# Minibinder design against a transglycosylase SLT domain

The target is a transglycosylase SLT domain-containing protein from unclassified candidate division Zixibacteria, possibly just one domain of it.

Target sequence: MKIMELEEKLKILNIIEEFQVGFNQKEVGDLTQVIYNESKKYGYDPLLILALILTESSFRKGQISTMGAQGLMQVKPSIGYDLAQRRGLNWKGELSLFEPAFNIQLGTLYLFELILKFKDVKKAIVAYNLGDTALKLRLRSGQNPPTYFLRRVLKKYKELMEKYDRPNS

Starting minibinder: MSESEKLKKFLEKLAEFLEKLFEALLELIRALSKIDPEAYKKVRKAITKILKSLIRIYKKLEKEEEKEEKKE

Backbone model:
């Protein structure tokens, strides 16, 4: 049990250290811990969460999209505030989503709510980018949703599995 | 002491060692990342390989301890 936790955290730590830009050692340690804990809490493969982070922000500290999505998991403030209020999380204002651990906490929670809504991890990843209302409308009308974001996430996920889930020979 | 108990005590000590080695890795990464980023990358990868190998050994010994316990 504890050795399995160490093994997972070692993987997460090494992926963060390979890609992160702008984080100090304390922040890297905190991110390792929050990614492990949130993945365990919701039953995610941590490599999938890391792939999503890499696709959204390239693990660069302080990212903002042109559409206002913020931080490592590119959470929109309206979504983050709503999640925080409904779950009793301490929202501290306009800069809340730039706190890296809190951003991950809200991003992983949002993905989990999408998984529950669509009953499918791949649809949830599409909705993470497209929006849940937009995906719902396309599915009801029989239209195929755009899959570019999903394919980028899955490509990165495969790359991480190939590099970090293989025993060294 | 039984073979199962000997293996169990060794596994406890190995787990403690591995935890301390991981903590030392975190401290080493902090120190080296500021001084020599290229040496930091090489040392991090080397220590990671050592940790992976020792975790693999731990898992093999854990299976052996389970076999010895069943003989009891």
């Amino acid at each position: 049990m504890k050795i399995m936790e160490l093994e997972e955290k070692l993987k997460i730590l090494n992926i963060i250290e390979e890609f992160q830009v702008g984080f100090n050692q304390k922040e890297v340690g905190d991110l390792t811990q929050v990614i492990y804990n949130e993945s365990k809490k919701y039953g995610y493969d941590p490599l999938l969460i890391l792939a999503l982070i890499l696709t959204e922000s390239s693990f660069r500290k302080g990212q903002i999209s042109t559409m206002g999505a913020q931080g490592l998991m590119q959470v929109k403030p309206s979504i983050g505030y709503d999640l925080a209020q409904r779950r009793g999380l301490n929202w501290k204002g306009e800069l809340s989503l730039f706190e890296p651990a809190f951003n991950i906490q809200l991003g992983t929670l949002y993905l989990f709510e999408l998984i529950l809504k669509f009953k499918d991890v791949k649809k949830a990843i599409v909705a993470y980018n497209l929006g849940d209302t937009a995906l719902k409308l396309r599915l009801r009308s029989g239209q195929n949703p755009p899959t570019y974001f999903l394919r980028r996430v899955l490509k990165k996920y495969k790359e991480l599995m190939e590099k970090y889930d293989r025993p060294n020979s | 002491m039984s073979e199962s108990e000997k293996l169990k005590k060794f596994l406890e000590k190995l787990a403690e060692f591995l935890e301390k080695l991981f903590e030392a890795l975190l401290e080493l990464i902090r120190a080296l990342s500021k001084i020599d980023p290229e040496a930091y990358k090489k040392v991090r990868k080397a220590i990671t390989k050592i940790l992976k190998s020792l975790i693999r050994i731990y898992k093999k010994l854990e299976k052996e301890e389970e076999k010895e316990e069943k003989k009891e």

All structures and binding changes described here are computed predictions, and none has been measured.

## Near the target's C-terminal loop and Glu17

Is the K49H+R56S mutant predicted to gain or lose affinity? Neither; it stays about level. The binder's Lys49 has no lasting contact and His49 only grazes the target's Asn168, while Ser56 gives up Arg56's equally faint touch there. Both second-helix positions seem peripheral, and the starting design remains the parent sequence.

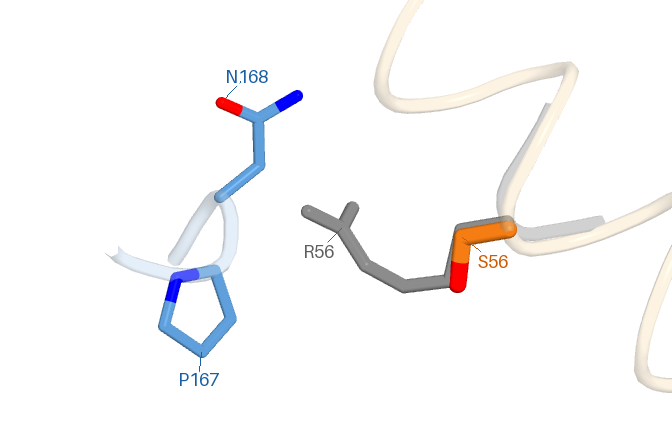
R56S near the target's Pro167 and Asn168, with the old side chain gray, the new one orange and target residues blue. Only one of the repeated predictions is pictured each time, with dashes for its possible hydrogen bonds; the text goes by what most predictions agree on, which may be fewer bonds.

What is the modelled outcome of R30A+R44M? No meaningful shift, so neither mutation is kept. Binder position 30 only skims the target with either side chain. Arg44 hydrogen-bonds to the target's Asn14 and lies against Glu17; Met44 loses the bond but rests on Leu13 and Glu17. The added nonpolar contact may offset the lost polar one.

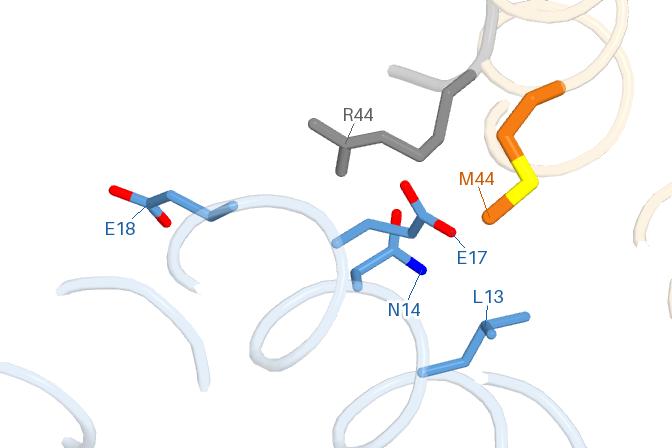
R44M beside the target's Leu13, Asn14, Glu17 and Glu18.

How does I29V+R44L fare against the parent sequence? About equally, by prediction, and it is set aside. The binder's Ile29 rests on the target's Gln25, whereas the shorter Val29 merely brushes Glu17. Leu44 still meets Glu17 but cannot bond to Asn14, and the binder's Lys52 gains a hydrogen bond to the target's Ser169 backbone. Arginine again looks replaceable at 44.

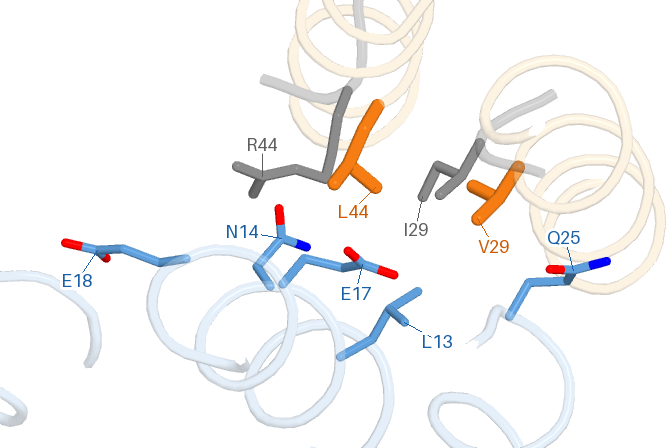
R44L and I29V with the target's Leu13, Asn14, Glu17, Glu18 and Gln25.

## The first helix and its neighbours

Does L18I+L25R cost anything in predicted binding? No, it gains, and this mutant becomes the parent sequence. Both binder leucines make only glancing contacts. Ile18 now settles on the target's Ile3, while Arg25 lies along Leu13, hydrogen-bonds to Asn14 and forms a salt bridge with Glu17.

Arg25 appears to take over its neighbours' partners: the binder's Arg44 loses its bond to Asn14, and Tyr40 switches from the target's Glu17 to Gln25. Either mutation could account for the gain.

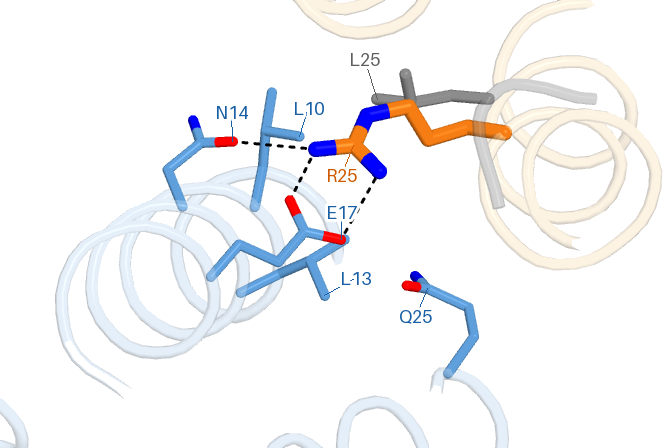
L25R among the target's Leu10, Leu13, Asn14, Glu17 and Gln25.

Is R25S+I55V expected to raise or lower affinity? It lowers it sharply and is rejected. Serine is probably too short for the binder's Arg25 contacts, and valine trims Ile55, which sits on the target's Ile3 and Glu7. No reliable bound structure emerges, so there are no new contacts to show which loss matters more.

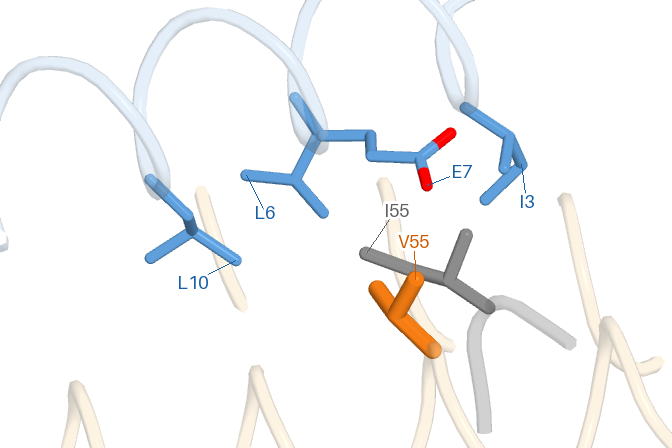
I55V facing the target's Ile3, Leu6, Glu7 and Leu10.

What does I18L+F22E do to computed binding? It causes a large reduction, leaves the binder's placement uncertain and is discarded. Leu18 undoes the change that put Ile18 on the target's Ile3, but the starting design tolerates that leucine. The likelier culprit is Glu22, which brings a charge to where the binder's Phe22 covers the target's Leu6, Lys9 and Leu10. Burying a carboxylate against leucines is generally costly.

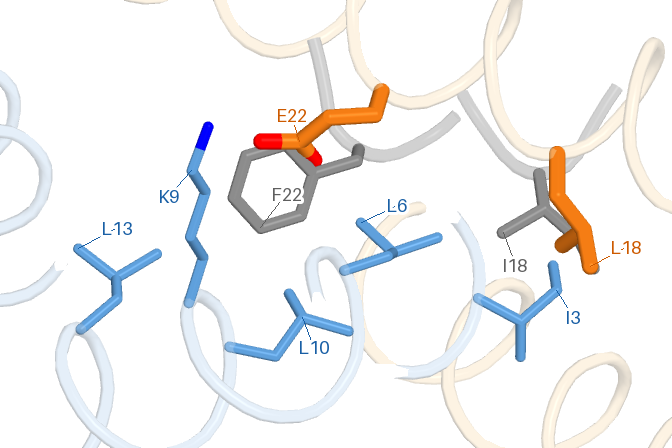
F22E and I18L beside the target's Ile3, Leu6, Lys9, Leu10 and Leu13.

How does I29M+Y40K compare with the parent sequence? It is predicted to fare better, and both mutations carry forward. The binder's Ile29 has by now lost steady contact, and the longer, flexible Met29 reaches the target's Gln25. Lys40 keeps Tyr40's hydrogen bond to that glutamine, and the binder's Glu19 gains a salt bridge with the target's Lys2. Methionine's reach may help, though its share cannot be separated from the rest.

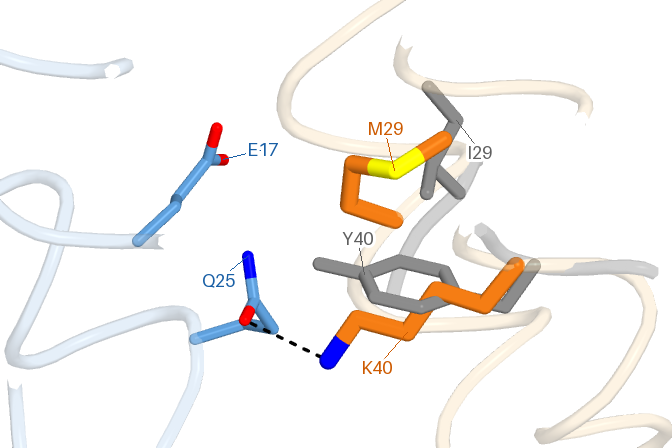
Y40K and I29M near the target's Glu17 and Gln25.

Is there a predicted price for F22Y+R56K? No, binding holds, and the parent sequence stays. The binder's Tyr22 covers the target's Leu6, Lys9, Leu10 and Leu13 just as Phe22 does, suggesting room for a hydroxyl on the ring. Lys56, like Arg56, only grazes the target's Asn168. The binder's Lys40 loses its bond to the target's Gln25 without evident harm.

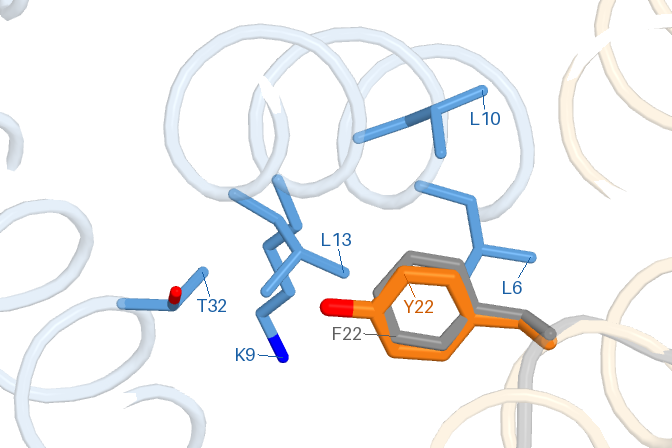
F22Y with the target's Leu6, Lys9, Leu10, Leu13 and Thr32.

## Along the target's N-terminal helix

Does L26V+T48S gain or lose modelled affinity? It loses and is not kept. The binder's Leu26 rests on the target's Leu13, which Val26 no longer steadily reaches. Ser48 exchanges Thr48's contact with the target's Leu10 for a hydrogen bond to Asn14, and the binder's Arg30 leaves the target's Gln25. Shortening both side chains plausibly leaves the target's leucines less well covered.

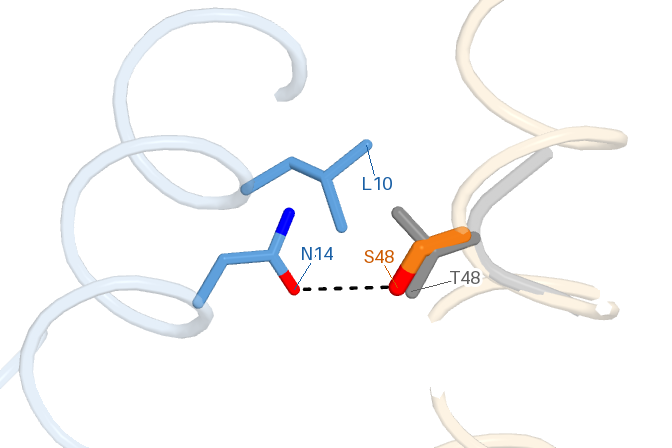
T48S beside the target's Leu10 and Asn14.

What is the predicted result of M29F+K59L? A reduction, so the parent sequence stands. The binder's Phe29 still meets the target's Gln25, but Arg30 and Lys40 both lose hold of that residue, perhaps crowded by the ring. Leu59 finds the target's Met4 while giving up Lys59's salt bridge with Glu7. Either disturbance could explain the decline.

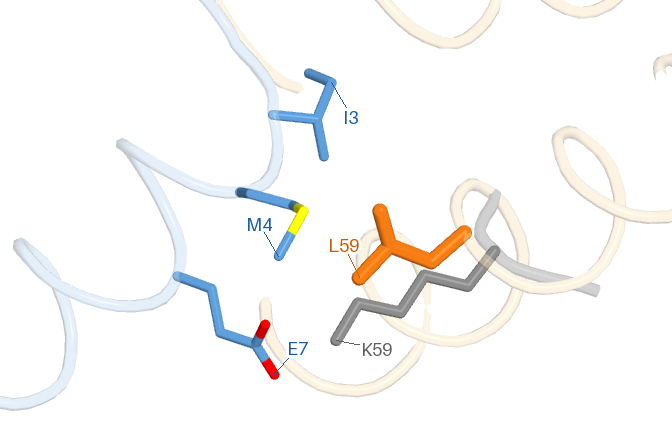
K59L near the target's Ile3, Met4 and Glu7.

How does R56E+K59D measure up to the parent sequence? It is computed to fare worse and is dropped. The binder's Glu56 skims the target's Asn168 much as Arg56 does, but Asp59 makes no lasting contact and puts a negative charge near the target's Glu7. Binder Glu19 also loses target Lys2, and binder Arg25 leaves target Leu13. Both mutants that remove the Lys59 salt bridge decline, which suggests it matters, although neither isolates it.

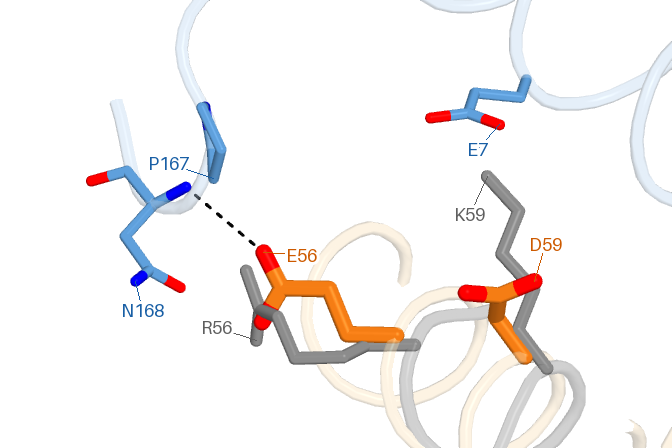
K59D and R56E with the target's Glu7, Pro167 and Asn168.

## The nonpolar face and its polar border

Does F22Y+K40E sacrifice any predicted binding? No, it holds about steady, and neither mutation is adopted. The binder's Tyr22 again matches the contacts of Phe22, and Glu40 hydrogen-bonds to the target's Gln25 as Lys40 does. A glutamine amide can both donate and accept hydrogen bonds, which may explain why either charge serves. Elsewhere, binder Arg30 gains target Lys26, while binder Arg25 slips off target Leu13.

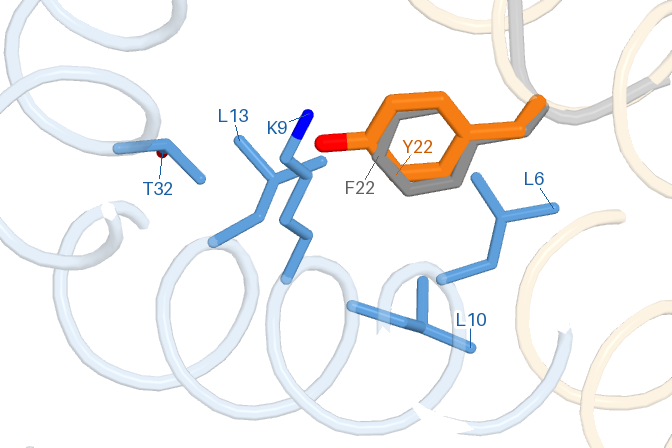
F22Y against the target's Leu6, Lys9, Leu10 and Leu13.

Would L51V+I55T strengthen or weaken binding? The prediction is much weaker binding, with no dependable bound arrangement, and the mutant is rejected. In the parent sequence, the binder's Leu51 sits on the target's Leu10 and Ile55 on Ile3 and Glu7. Both replacements are smaller, and threonine adds polarity, so they probably hollow out a nonpolar contact surface. Both mutants that shrink Ile55 fall steeply, though each carries a second mutation.

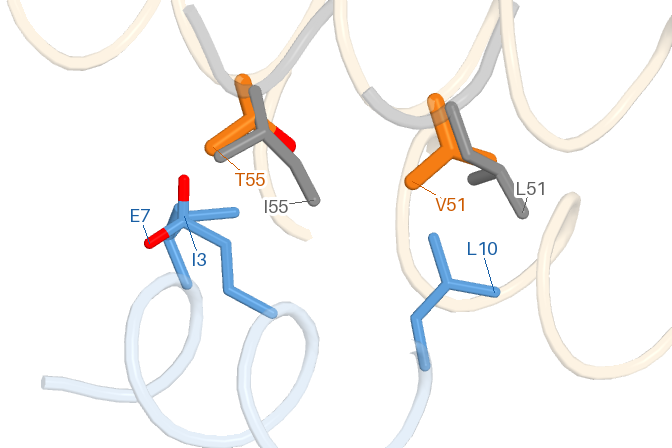
I55T and L51V facing the target's Ile3, Glu7 and Leu10.

What comes of A15L+T48S in the computed complex? No real change in binding, so the parent sequence is retained. The binder's Leu15 keeps Ala15's contact with the target's Ile3 and adds Lys2. Ser48 once more trades the target's Leu10 for a bond to Asn14. This points toward L26V as the trouble in the earlier pairing, unless Leu15 is masking a cost of serine here.

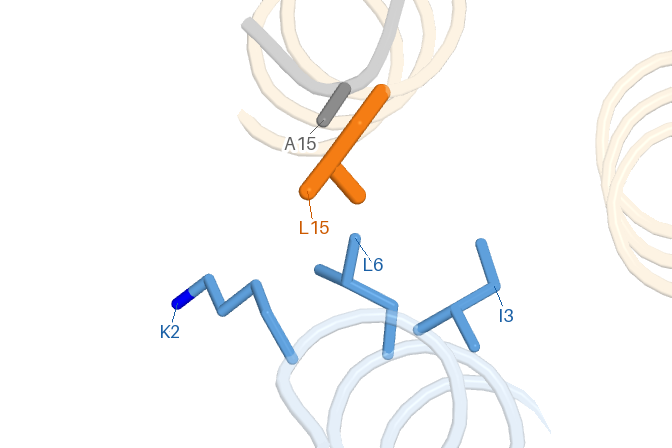
A15L beside the target's Lys2, Ile3 and Leu6.

How does T48I+Y58H do next to the parent sequence? Worse, by prediction, and it goes no further. The binder's Ile48 moves from the target's Leu10 to Asn14, whose amide it cannot hydrogen-bond with its side chain. His58 stays on the target's Ile3 but offers a smaller, more polar ring than Tyr58. Binder Arg25 also loses target Leu13, and binder Lys40 its bond to target Gln25, so the cause is hard to assign.

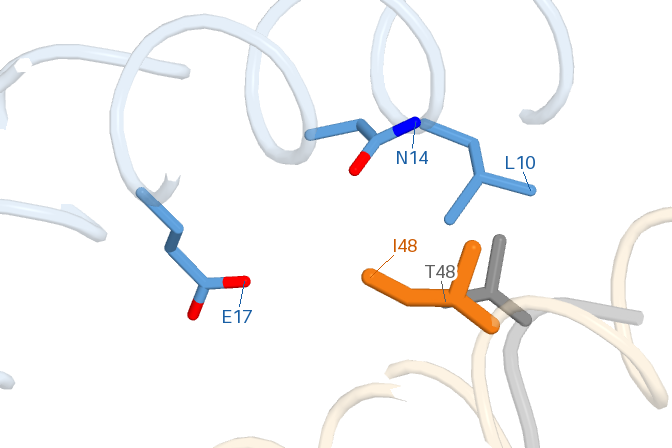
T48I near the target's Leu10, Asn14 and Glu17.

Does F22Y+R25L cost any predicted affinity? No, it gains a great deal and becomes the parent sequence. The binder's Tyr22 now rests on the target's Leu6 and Leu10, without Phe22's contacts to Lys9 and Leu13. Leu25 gives up Arg25's bonds to Asn14 and Glu17 and only brushes Leu10 and Leu13. Around it, the binder's Ile18 gains the target's Leu6 and Met29 spreads onto Leu13 and Glu17, while Arg30 leaves Gln25.

Since F22Y changes little in its other pairings, removing arginine may be what lets the neighbours settle closer, though the two mutations could act together. An attractive salt bridge does not guarantee that a residue best suits its surroundings.

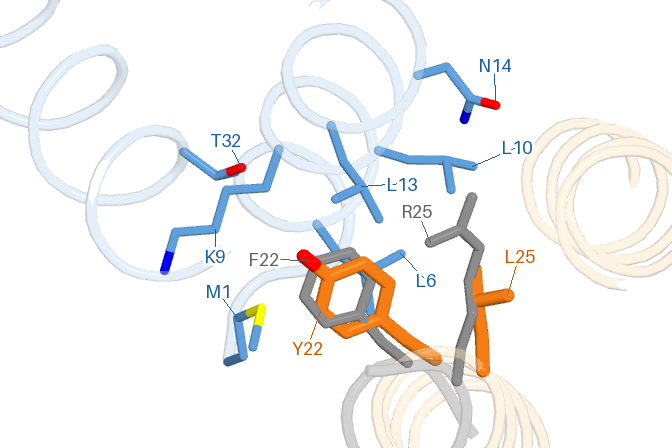
F22Y and R25L with the target's Leu6, Lys9, Leu10, Leu13 and Asn14.

## What this target wants

That last mutant is the best overall, with a confidently modelled interface and far better predicted binding than the start. It carries L18I+F22Y+I29M+Y40K, with position 25 back to leucine.

Final minibinder: MSESEKLKKFLEKLAEFIEKLYEALLELMRALSKIDPEAKKKVRKAITKILKSLIRIYKKLEKEEEKEEKKE

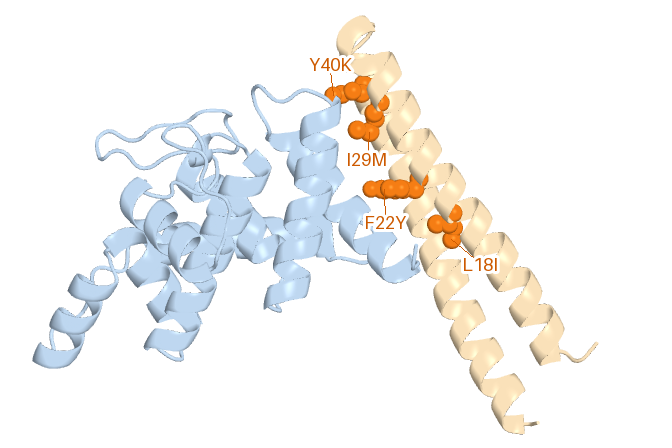
The whole final complex, with the target pale blue, the binder pale orange and side chains that differ from the start as orange spheres.

The predictions favor broad nonpolar coverage of the target's Ile3, Leu6, Leu10 and Leu13. On the binder, that means an aromatic ring at 22, isoleucine at 18, a flexible methionine at 29, and full-sized Leu51 and Ile55, with Ala15 and Tyr58 flanking Ile3. Leucine is favored at 25 in this setting, despite its light contact, and looks worth keeping at 26.

At the border, the predictions favor polar partners. The binder's Lys59 pairs with the target's Glu7, Lys40 with Glu17 and Gln25, Arg44 with Asn14 and Glu18, and Thr48 with Asn14. Binder Lys52 and Arg56 bond to the backbone of the target's C-terminal loop. Of these, Lys59 seems the most valuable, while 40, 44 and 56 tolerate quite different side chains.

Because the mutations come in pairs, the cautions are inferences. The predictions argue against a negative charge at binder position 22, smaller side chains at 26, 51 or 55, and giving up the positive charge that faces the target's Glu7.